# Mutating a nanobody against a UPF0033 domain protein

The target was a UPF0033 domain-containing protein from Bacillota.

Target sequence: MYAGKGRKGEYMEIAGIKIDDQVDITDKVCPLTFVKAKVALDELEDGEVIAIRMNDGEPVQNVPRSIKEEGHQILKLVNNEDGTYNLIVKKVDDEA

Starting nanobody, numbered sequentially along the chain: QVQLQESGGGLVQPGGSLRLSCAASGSTSNFRAMGWYRQTPGNQRELVATITRVGNEHYADSLKGRFTISRENAENTVYLQMNSLKPEDTAIYYCKYRDGPVGGGRYPYWGQGTQVTVSS

Predicted structure:
Amino acid sequence: MYAGKGRKGEYMEIAGIKIDDQVDITDKVCPLTFVKAKVALDELEDGEVIAIRMNDGEPVQNVPRSIKEEGHQILKLVNNEDGTYNLIVKKVDDEA
Amino acid sequence: QVQLQESGGGLVQPGGSLRLSCAASGSTSNFRAMGWYRQTPGNQRELVATITRVGNEHYADSLKGRFTISRENAENTVYLQMNSLKPEDTAIYYCKYRDGPVGGGRYPYWGQGTQVTVSS
């Protein structure tokens, strides 16, 4: 049985924000949480928006800070029903 | 594993229009995004426009309003409609294909490029 429910031709939204891509870093611990997030961001183009799913605790404090230090824009941090968070990030190239 | 075929470039007068096409074939089931870049001699490739698998369009700020990207899902083809062309739009235009999922460190696929020349 195919369990996937592909949304062909539809875009995804989280908290009213259109999302181009998603990455889940809940399987990582520091510093690999930021490393996986950075690899995903490096694969995006300027202006594209990604949702980064992360565990509560250390990642919620450190990953957003590290992403801002890289020059990207944090749009929102959303608490999910399962206690994880989605960090919504807009990729920003060198414009700062 | 993904092959890109670009077409639609050429010589056009200032104020004119061109429509570029890029058809992707091969192993395209993990398609993530396609887009267009341009490059002049001695410079790095610069983003023109992208369209993601969810249909979101992104443009370089300086080109917004003159260029439009679109995608034909059934044929895995993207188009770049270029209007009100200026001599500074003269460049080689490259198609870029991004495979998914993100975070895997995958390298994008690039086309061979098509020349656009805007000159009177």

Nothing was measured in a lab: every structure and outcome here was a computed prediction.

## Trial 1: His58Arg, Pro101Arg and Val102Lys

If tested, His58Arg with Pro101Arg and Val102Lys should come out far behind the starting design, the first parent sequence. His58, in the binder's CDR2 loop, had hydrogen-bonded to target Asp20 and rested against target Gly47 and Glu48. In CDR3, Pro101 had grazed target Glu43, and Val102 had leaned on target Asp21 and Ala40. Positive charge might seem to suit such an acidic surface, but the variant could not be placed reliably on it.

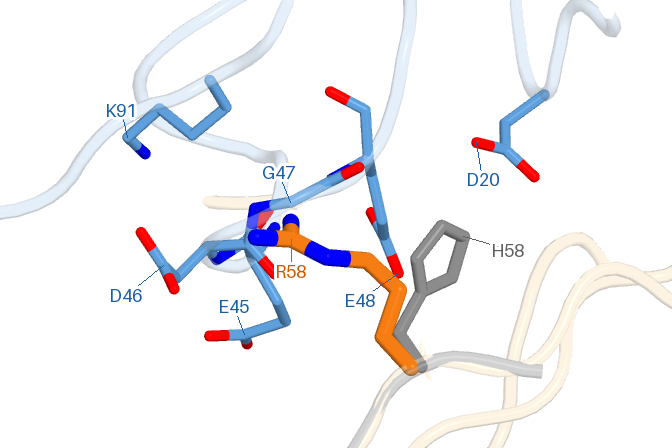
His58Arg overlaid on the parent's pose near target Asp20, Gly47 and Glu48, with the old side chain gray, the new one orange and target residues blue. These views use one predicted model apiece and draw its polar contacts as dashes; the text counts only contacts that most of the models share.

## Trial 2: Gly100Ala, Gly105Glu and Pro108Ser

After Gly100Ala, Gly105Glu and Pro108Ser, predicted affinity was far lower, and the binding geometry became uncertain. Of these CDR3 residues, only Gly105 had made a steady contact, a hydrogen bond from its backbone to target Glu43. A glutamate there may have been repelled, and replacing glycines may have restricted the loop.

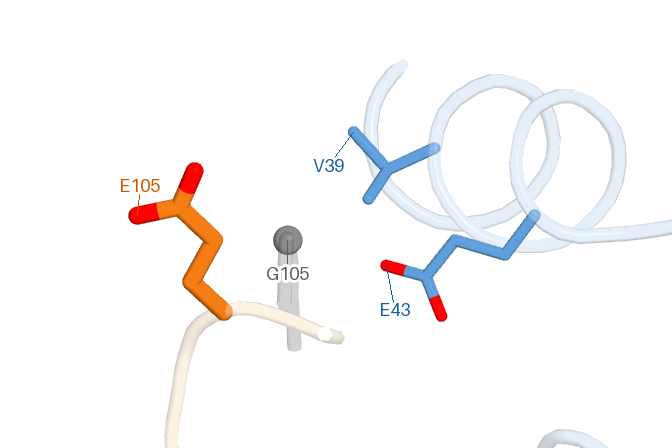
Gly105Glu overlaid on the parent's pose, beside target Val39 and Glu43.

## Trial 3: Val54Leu, Gly100Arg and Pro101His

I'd call Val54Leu with Gly100Arg and Pro101His a big winner for predicted binding, and this became the parent sequence. In CDR2, Val54 had rested on target Tyr11. Now the pose shifted, and the longer Leu54 nestled against target Met12, Ile19, Asp20 and Asp21, with a backbone-to-backbone hydrogen bond to that methionine. Arg100 formed a salt bridge with target Glu43, which His101 only brushed.

Elsewhere, binder Arg53 gained a salt bridge to target Asp21, while binder Asn56 and His58 settled against target Lys18 and Asp20, respectively. Binder Thr52, Val102 and Gly103 lost their respective contacts with target Glu48, Asp21 and Glu43. Better hydrophobic packing and charge pairing plausibly outweighed those losses, though no single mutation could take the credit.

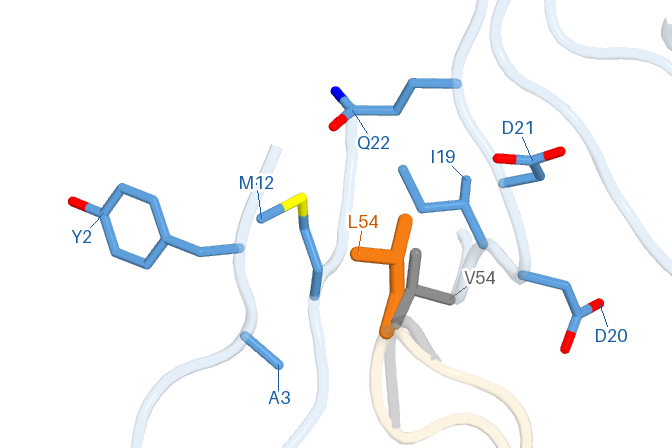
Val54Leu, with the old binder overlaid on the new pose, among target Met12, Ile19, Asp20 and Asp21.

## Trial 4: Leu54Gly and Arg106Pro

In a binding test, Leu54Gly with Arg106Pro should fall far behind the parent sequence. No dependable complex emerged. Glycine removed the side chain that had lain against target Met12 and Ile19, a likely cost. Arg106 had only skimmed target Asp42 and Glu43, but proline could have distorted CDR3.

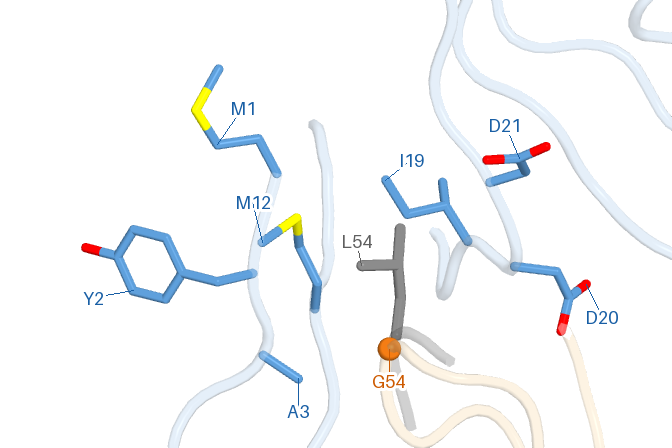
Leu54Gly overlaid on the parent's pose, near target Met12 and Ile19.

## Trial 5: Arg53Ser and Arg106Ile

After Arg53Ser and Arg106Ile, predicted affinity was about the same, and neither mutation was kept. Ser53 gave up the salt bridge to target Asp21 and merely grazed target Asp20, while Ile106 made closer contact with target Glu43. Either that salt bridge mattered little, or the new packing offset its loss.

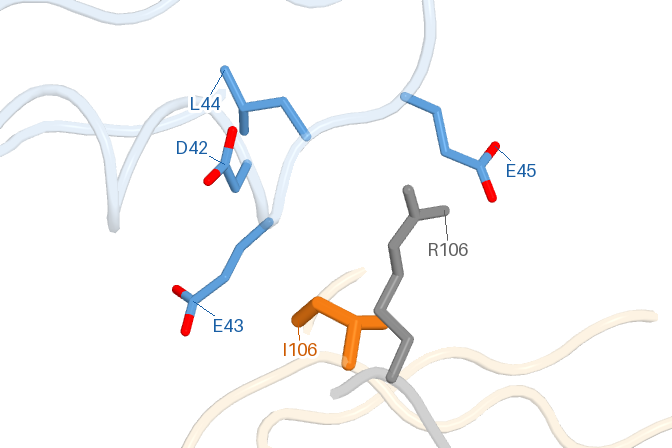
Arg106Ile beside target Asp42 and Glu43.

## Trial 6: Leu54Tyr and Asn56Thr

I'd call Leu54Tyr with Asn56Thr a heavy loser for predicted binding. Asn56 had lain against target Lys18 and hydrogen-bonded to target Asp20, which Leu54 also touched. The shorter, branched threonine may have missed that bond, but without a trustworthy pose its effect could not be separated from the tyrosine's.

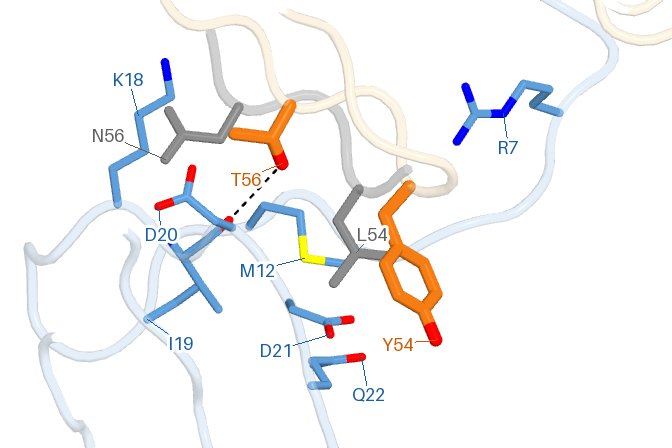
Leu54Tyr and Asn56Thr near target Met12, Lys18 and Asp20.

## Trial 7: Thr52Ser, Leu54Ile and Asn56Ser

If assayed, Thr52Ser with Leu54Ile and Asn56Ser should trail the parent sequence badly. The mutations looked conservative, yet the nanobody found no convincing position. Thr52 and Asn56 had both hydrogen-bonded to target Asp20, with Leu54 packed alongside. Serine offers less packing surface, and isoleucine branches closer to the backbone than leucine, so CDR2 may have lost a precise fit.

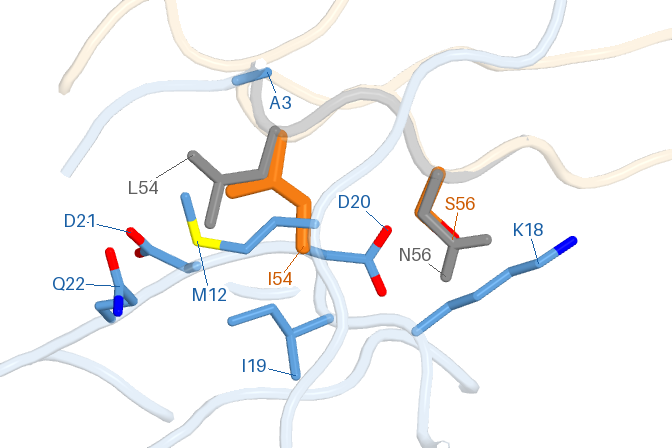
Leu54Ile and Asn56Ser overlaid on the parent's pose, near target Met12, Lys18 and Asp20.

## Trial 8: Thr52Lys, His58Asn and Lys96Arg

With Thr52Lys, His58Asn and Lys96Arg, computed affinity dropped sharply, and the pose was unresolved. Thr52 and His58 had been hydrogen-bond partners of target Asp20. A long lysine may have crowded that spot, and asparagine may have fallen short of it. In CDR3, Lys96 had formed a salt bridge with target Glu45, which arginine could in principle preserve.

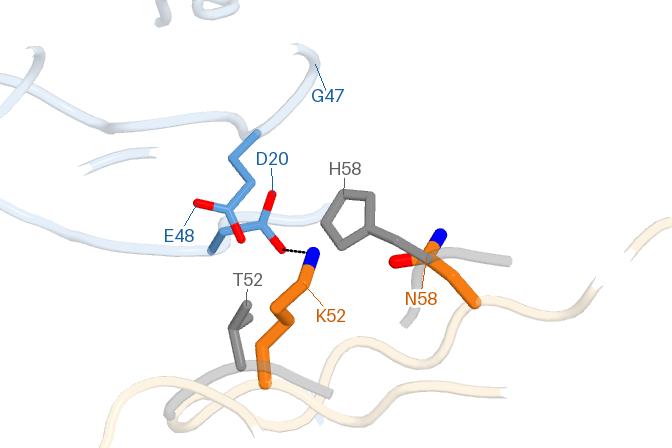
Thr52Lys and His58Asn beside target Asp20, Gly47 and Glu48.

## Trial 9: Lys96Arg and Pro108Glu

I'd call Lys96Arg with Pro108Glu a winner for predicted binding, and both mutations joined the parent sequence. Arg96 kept the salt bridge to target Glu45, while Glu108, like the proline before it, made no lasting target contact. Binder Arg100 lost its salt bridge to target Glu43. Arginine's broad guanidinium group may have paired better with the carboxylate, but the contacts did not clearly explain the gain.

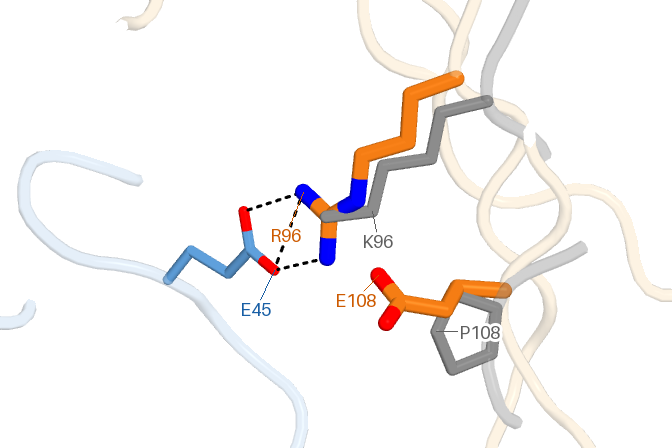
Lys96Arg and Pro108Glu, shown with target Glu45.

## Trial 10: Gly55Ala, Arg98Tyr and Arg100Ser

If tested, Gly55Ala with Arg98Tyr and Arg100Ser should finish far behind the new parent sequence. In CDR3, Arg98 had formed salt bridges with target Glu45 and Glu48. Tyr98 still lay against target Glu45 and hydrogen-bonded to the backbone of target Glu43, but had no charge to offer. Ser100, like Arg100, only brushed target Glu43.

In CDR2, Ala55 pressed on target Tyr11, which glycine had just grazed, while Leu54 lost its packing and backbone bond with target Met12. The losses in both loops probably outweighed the additions, which included binder Arg32 meeting target Glu43.

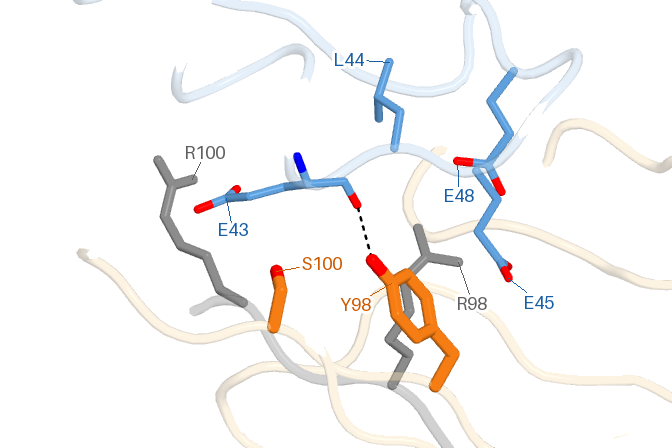
Arg98Tyr and Arg100Ser near target Glu43, Glu45 and Glu48.

## Trial 11: His58Met and Arg98Met

After His58Met and Arg98Met, predicted affinity was much lower, with no reliable binding arrangement. Methionine has length and flexibility, but it could hardly replace His58's hydrogen bond to target Asp20 or Arg98's salt bridges. Filling the space was apparently not enough.

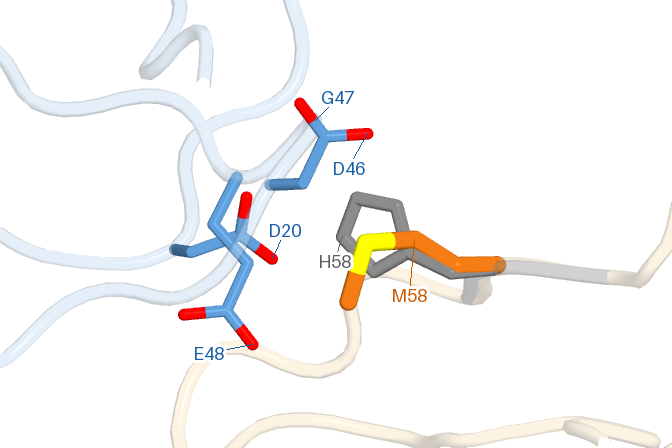
His58Met overlaid on the parent's pose, beside target Asp20 and Glu48.

## Trial 12: Arg96Ala, Arg98Lys and His101Trp

I'd call Arg96Ala with Arg98Lys and His101Trp a loser for modelled binding. Ala96 lost the salt bridge to target Glu45. Lys98 still paired with that glutamate, but no longer with target Glu48. Trp101 rested on target Glu43, as His101 did in this parent sequence, and added a hydrogen bond through its backbone. That seemingly failed to make up for the reduced charge pairing.

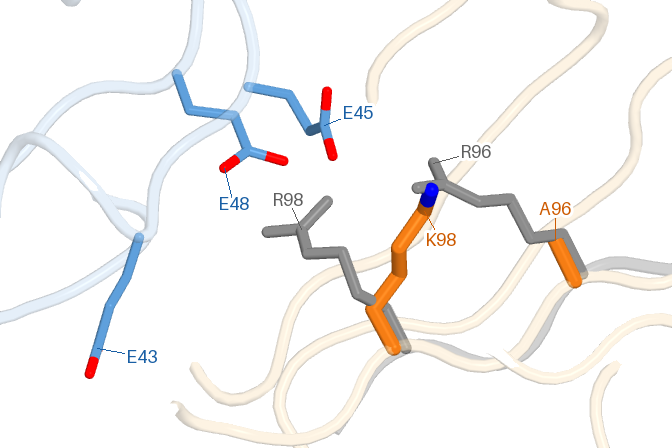
Arg98Lys and Arg96Ala near target Glu43, Glu45 and Glu48.

## Trial 13: His58Asn and Arg98Asn

Put to the test, His58Asn with Arg98Asn should land far behind the parent sequence. The nanobody's placement was too uncertain to read contacts from. Asparagine can donate hydrogen bonds, but it is short and neutral, probably a poor substitute for His58 at target Asp20 or for Arg98 at target Glu45 and Glu48.

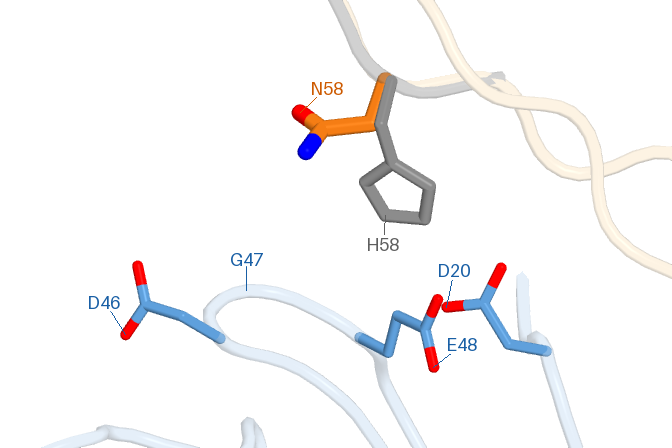
His58Asn overlaid on the parent's pose, near target Asp20 and Glu48.

## Trial 14: Thr52Glu and Arg100Tyr

After Thr52Glu and Arg100Tyr, expected affinity fell steeply, and no credible pose remained. Arg100 had made only glancing contact with target Glu43, whereas Thr52 had hydrogen-bonded to target Asp20. Facing that aspartate with another negative charge seemed the likelier problem, though the trial did not isolate it.

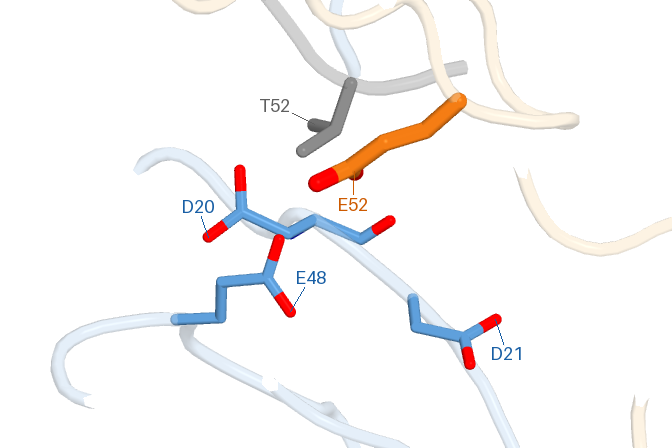
Thr52Glu beside target Asp20, Asp21 and Glu48.

## Trial 15: Leu54Ile, His58Val and Arg100Lys

I'd rate Leu54Ile with His58Val and Arg100Lys a big loser for predicted binding, and the complex was poorly defined. Lys100 preserved the positive charge, but valine's side chain could not hydrogen-bond to target Asp20 as His58 had. Isoleucine may also have fitted less well against target Met12 and Ile19.

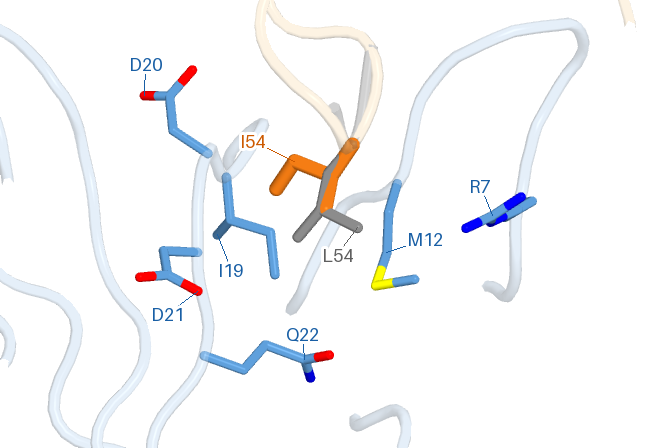
Leu54Ile overlaid on the parent's pose, among target Met12, Ile19 and Asp20.

## Trial 16: Asn56Gly, Arg98Tyr and Arg100Tyr

If measured, Asn56Gly with Arg98Tyr and Arg100Tyr should lag far behind the parent sequence. The prediction settled on no clear binding mode. Glycine removed the amide that had bonded to target Asp20, and the tyrosines stripped positive charge from beside the target's glutamates, probably weakening both loops' hold at once.

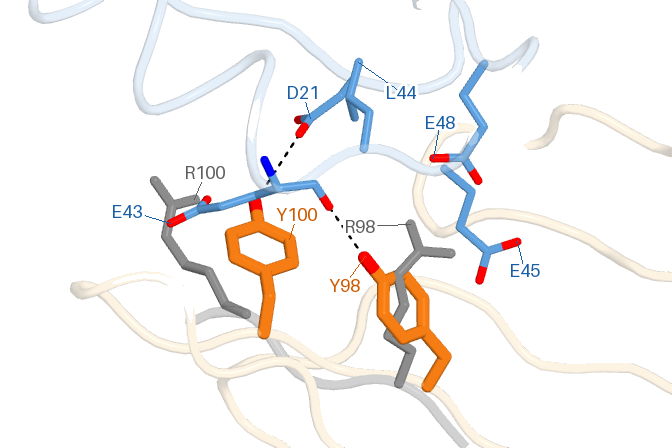
Arg98Tyr and Arg100Tyr near target Glu43, Glu45 and Glu48.

## Trial 17: Leu54Tyr and His101Arg

After Leu54Tyr and His101Arg, predicted affinity was lower. Tyr54 kept leucine's contacts, including the backbone bond to target Met12, and added packing and a hydrogen bond with target Gln22. Arg101, however, scarcely reached target Glu43, where histidine had rested. The cost may have come from that loss or from accommodating the larger ring. Extra contacts did not guarantee a better prediction.

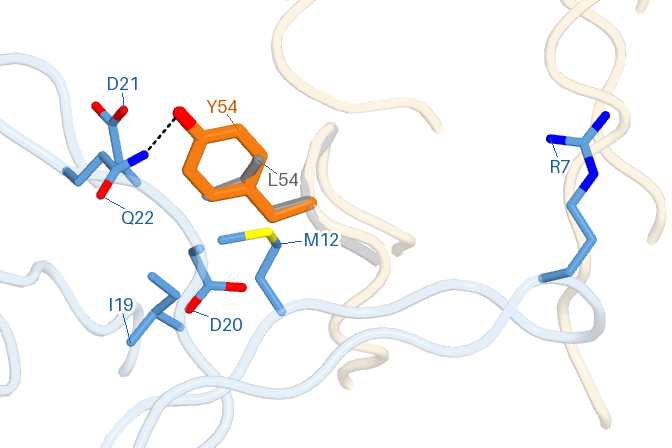
Leu54Tyr among target Met12, Ile19 and Gln22.

## Trial 18: Leu54Ala and Arg98Pro

I'd call Leu54Ala with Arg98Pro a major loser for predicted binding, with the pose left in doubt. Alanine removed most of the side chain that had met target Met12 and Ile19. Proline could not form Arg98's salt bridges and may also have bent CDR3 out of shape.

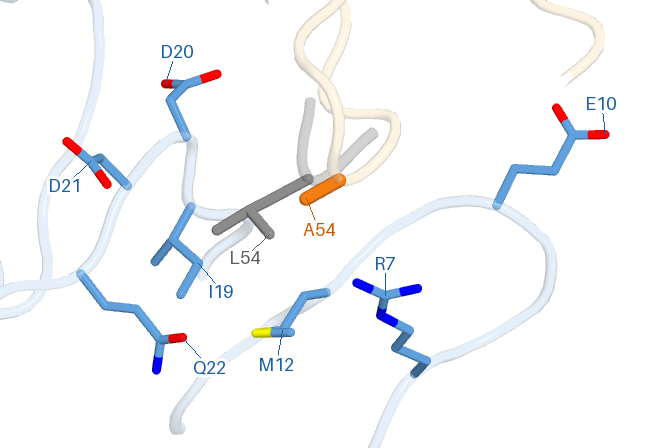
Leu54Ala overlaid on the parent's pose, near target Met12 and Ile19.

## The final design

The best design came from trial 9 and carried Val54Leu, Lys96Arg, Gly100Arg, Pro101His and Pro108Glu. It was predicted to bind far better than the starting nanobody, through a confidently modelled interface.

Final sequence: QVQLQESGGGLVQPGGSLRLSCAASGSTSNFRAMGWYRQTPGNQRELVATITRLGNEHYADSLKGRFTISRENAENTVYLQMNSLKPEDTAIYYCRYRDRHVGGGRYEYWGQGTQVTVSS

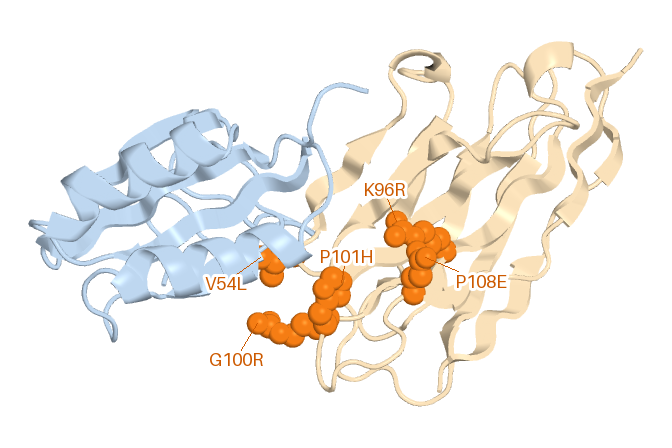
The whole final complex, with the target pale blue, the binder pale orange and side chains that differ from the start as orange spheres.

## What this target wants from a binder

The predictions favored a close fit between CDR2 and target Asp20, with hydrogen bonds from binder Thr52, Asn56 and His58. At binder position 54, the best designs had leucine, its hydrophobic side chain against target Met12 and Ile19 and its backbone bonded to the methionine's.

In CDR3, they favored long, positive side chains: Arg96 paired with target Glu45, and Arg98 spanning target Glu45 and Glu48. His101 added a ring to pack against target Glu43. Binder positions 53 and 106 appeared more forgiving.

Because mutations always came in groups, the warnings are inferences. The predictions argued against shrinking Leu54, removing Arg98's charge, placing acidic residues opposite the target's own, or replacing the binder's hydrogen-bond partners for target Asp20, even conservatively. They also gave no support to adding positive charge indiscriminately, favoring it where the side chain could reach a target carboxylate without disturbing the surrounding fit.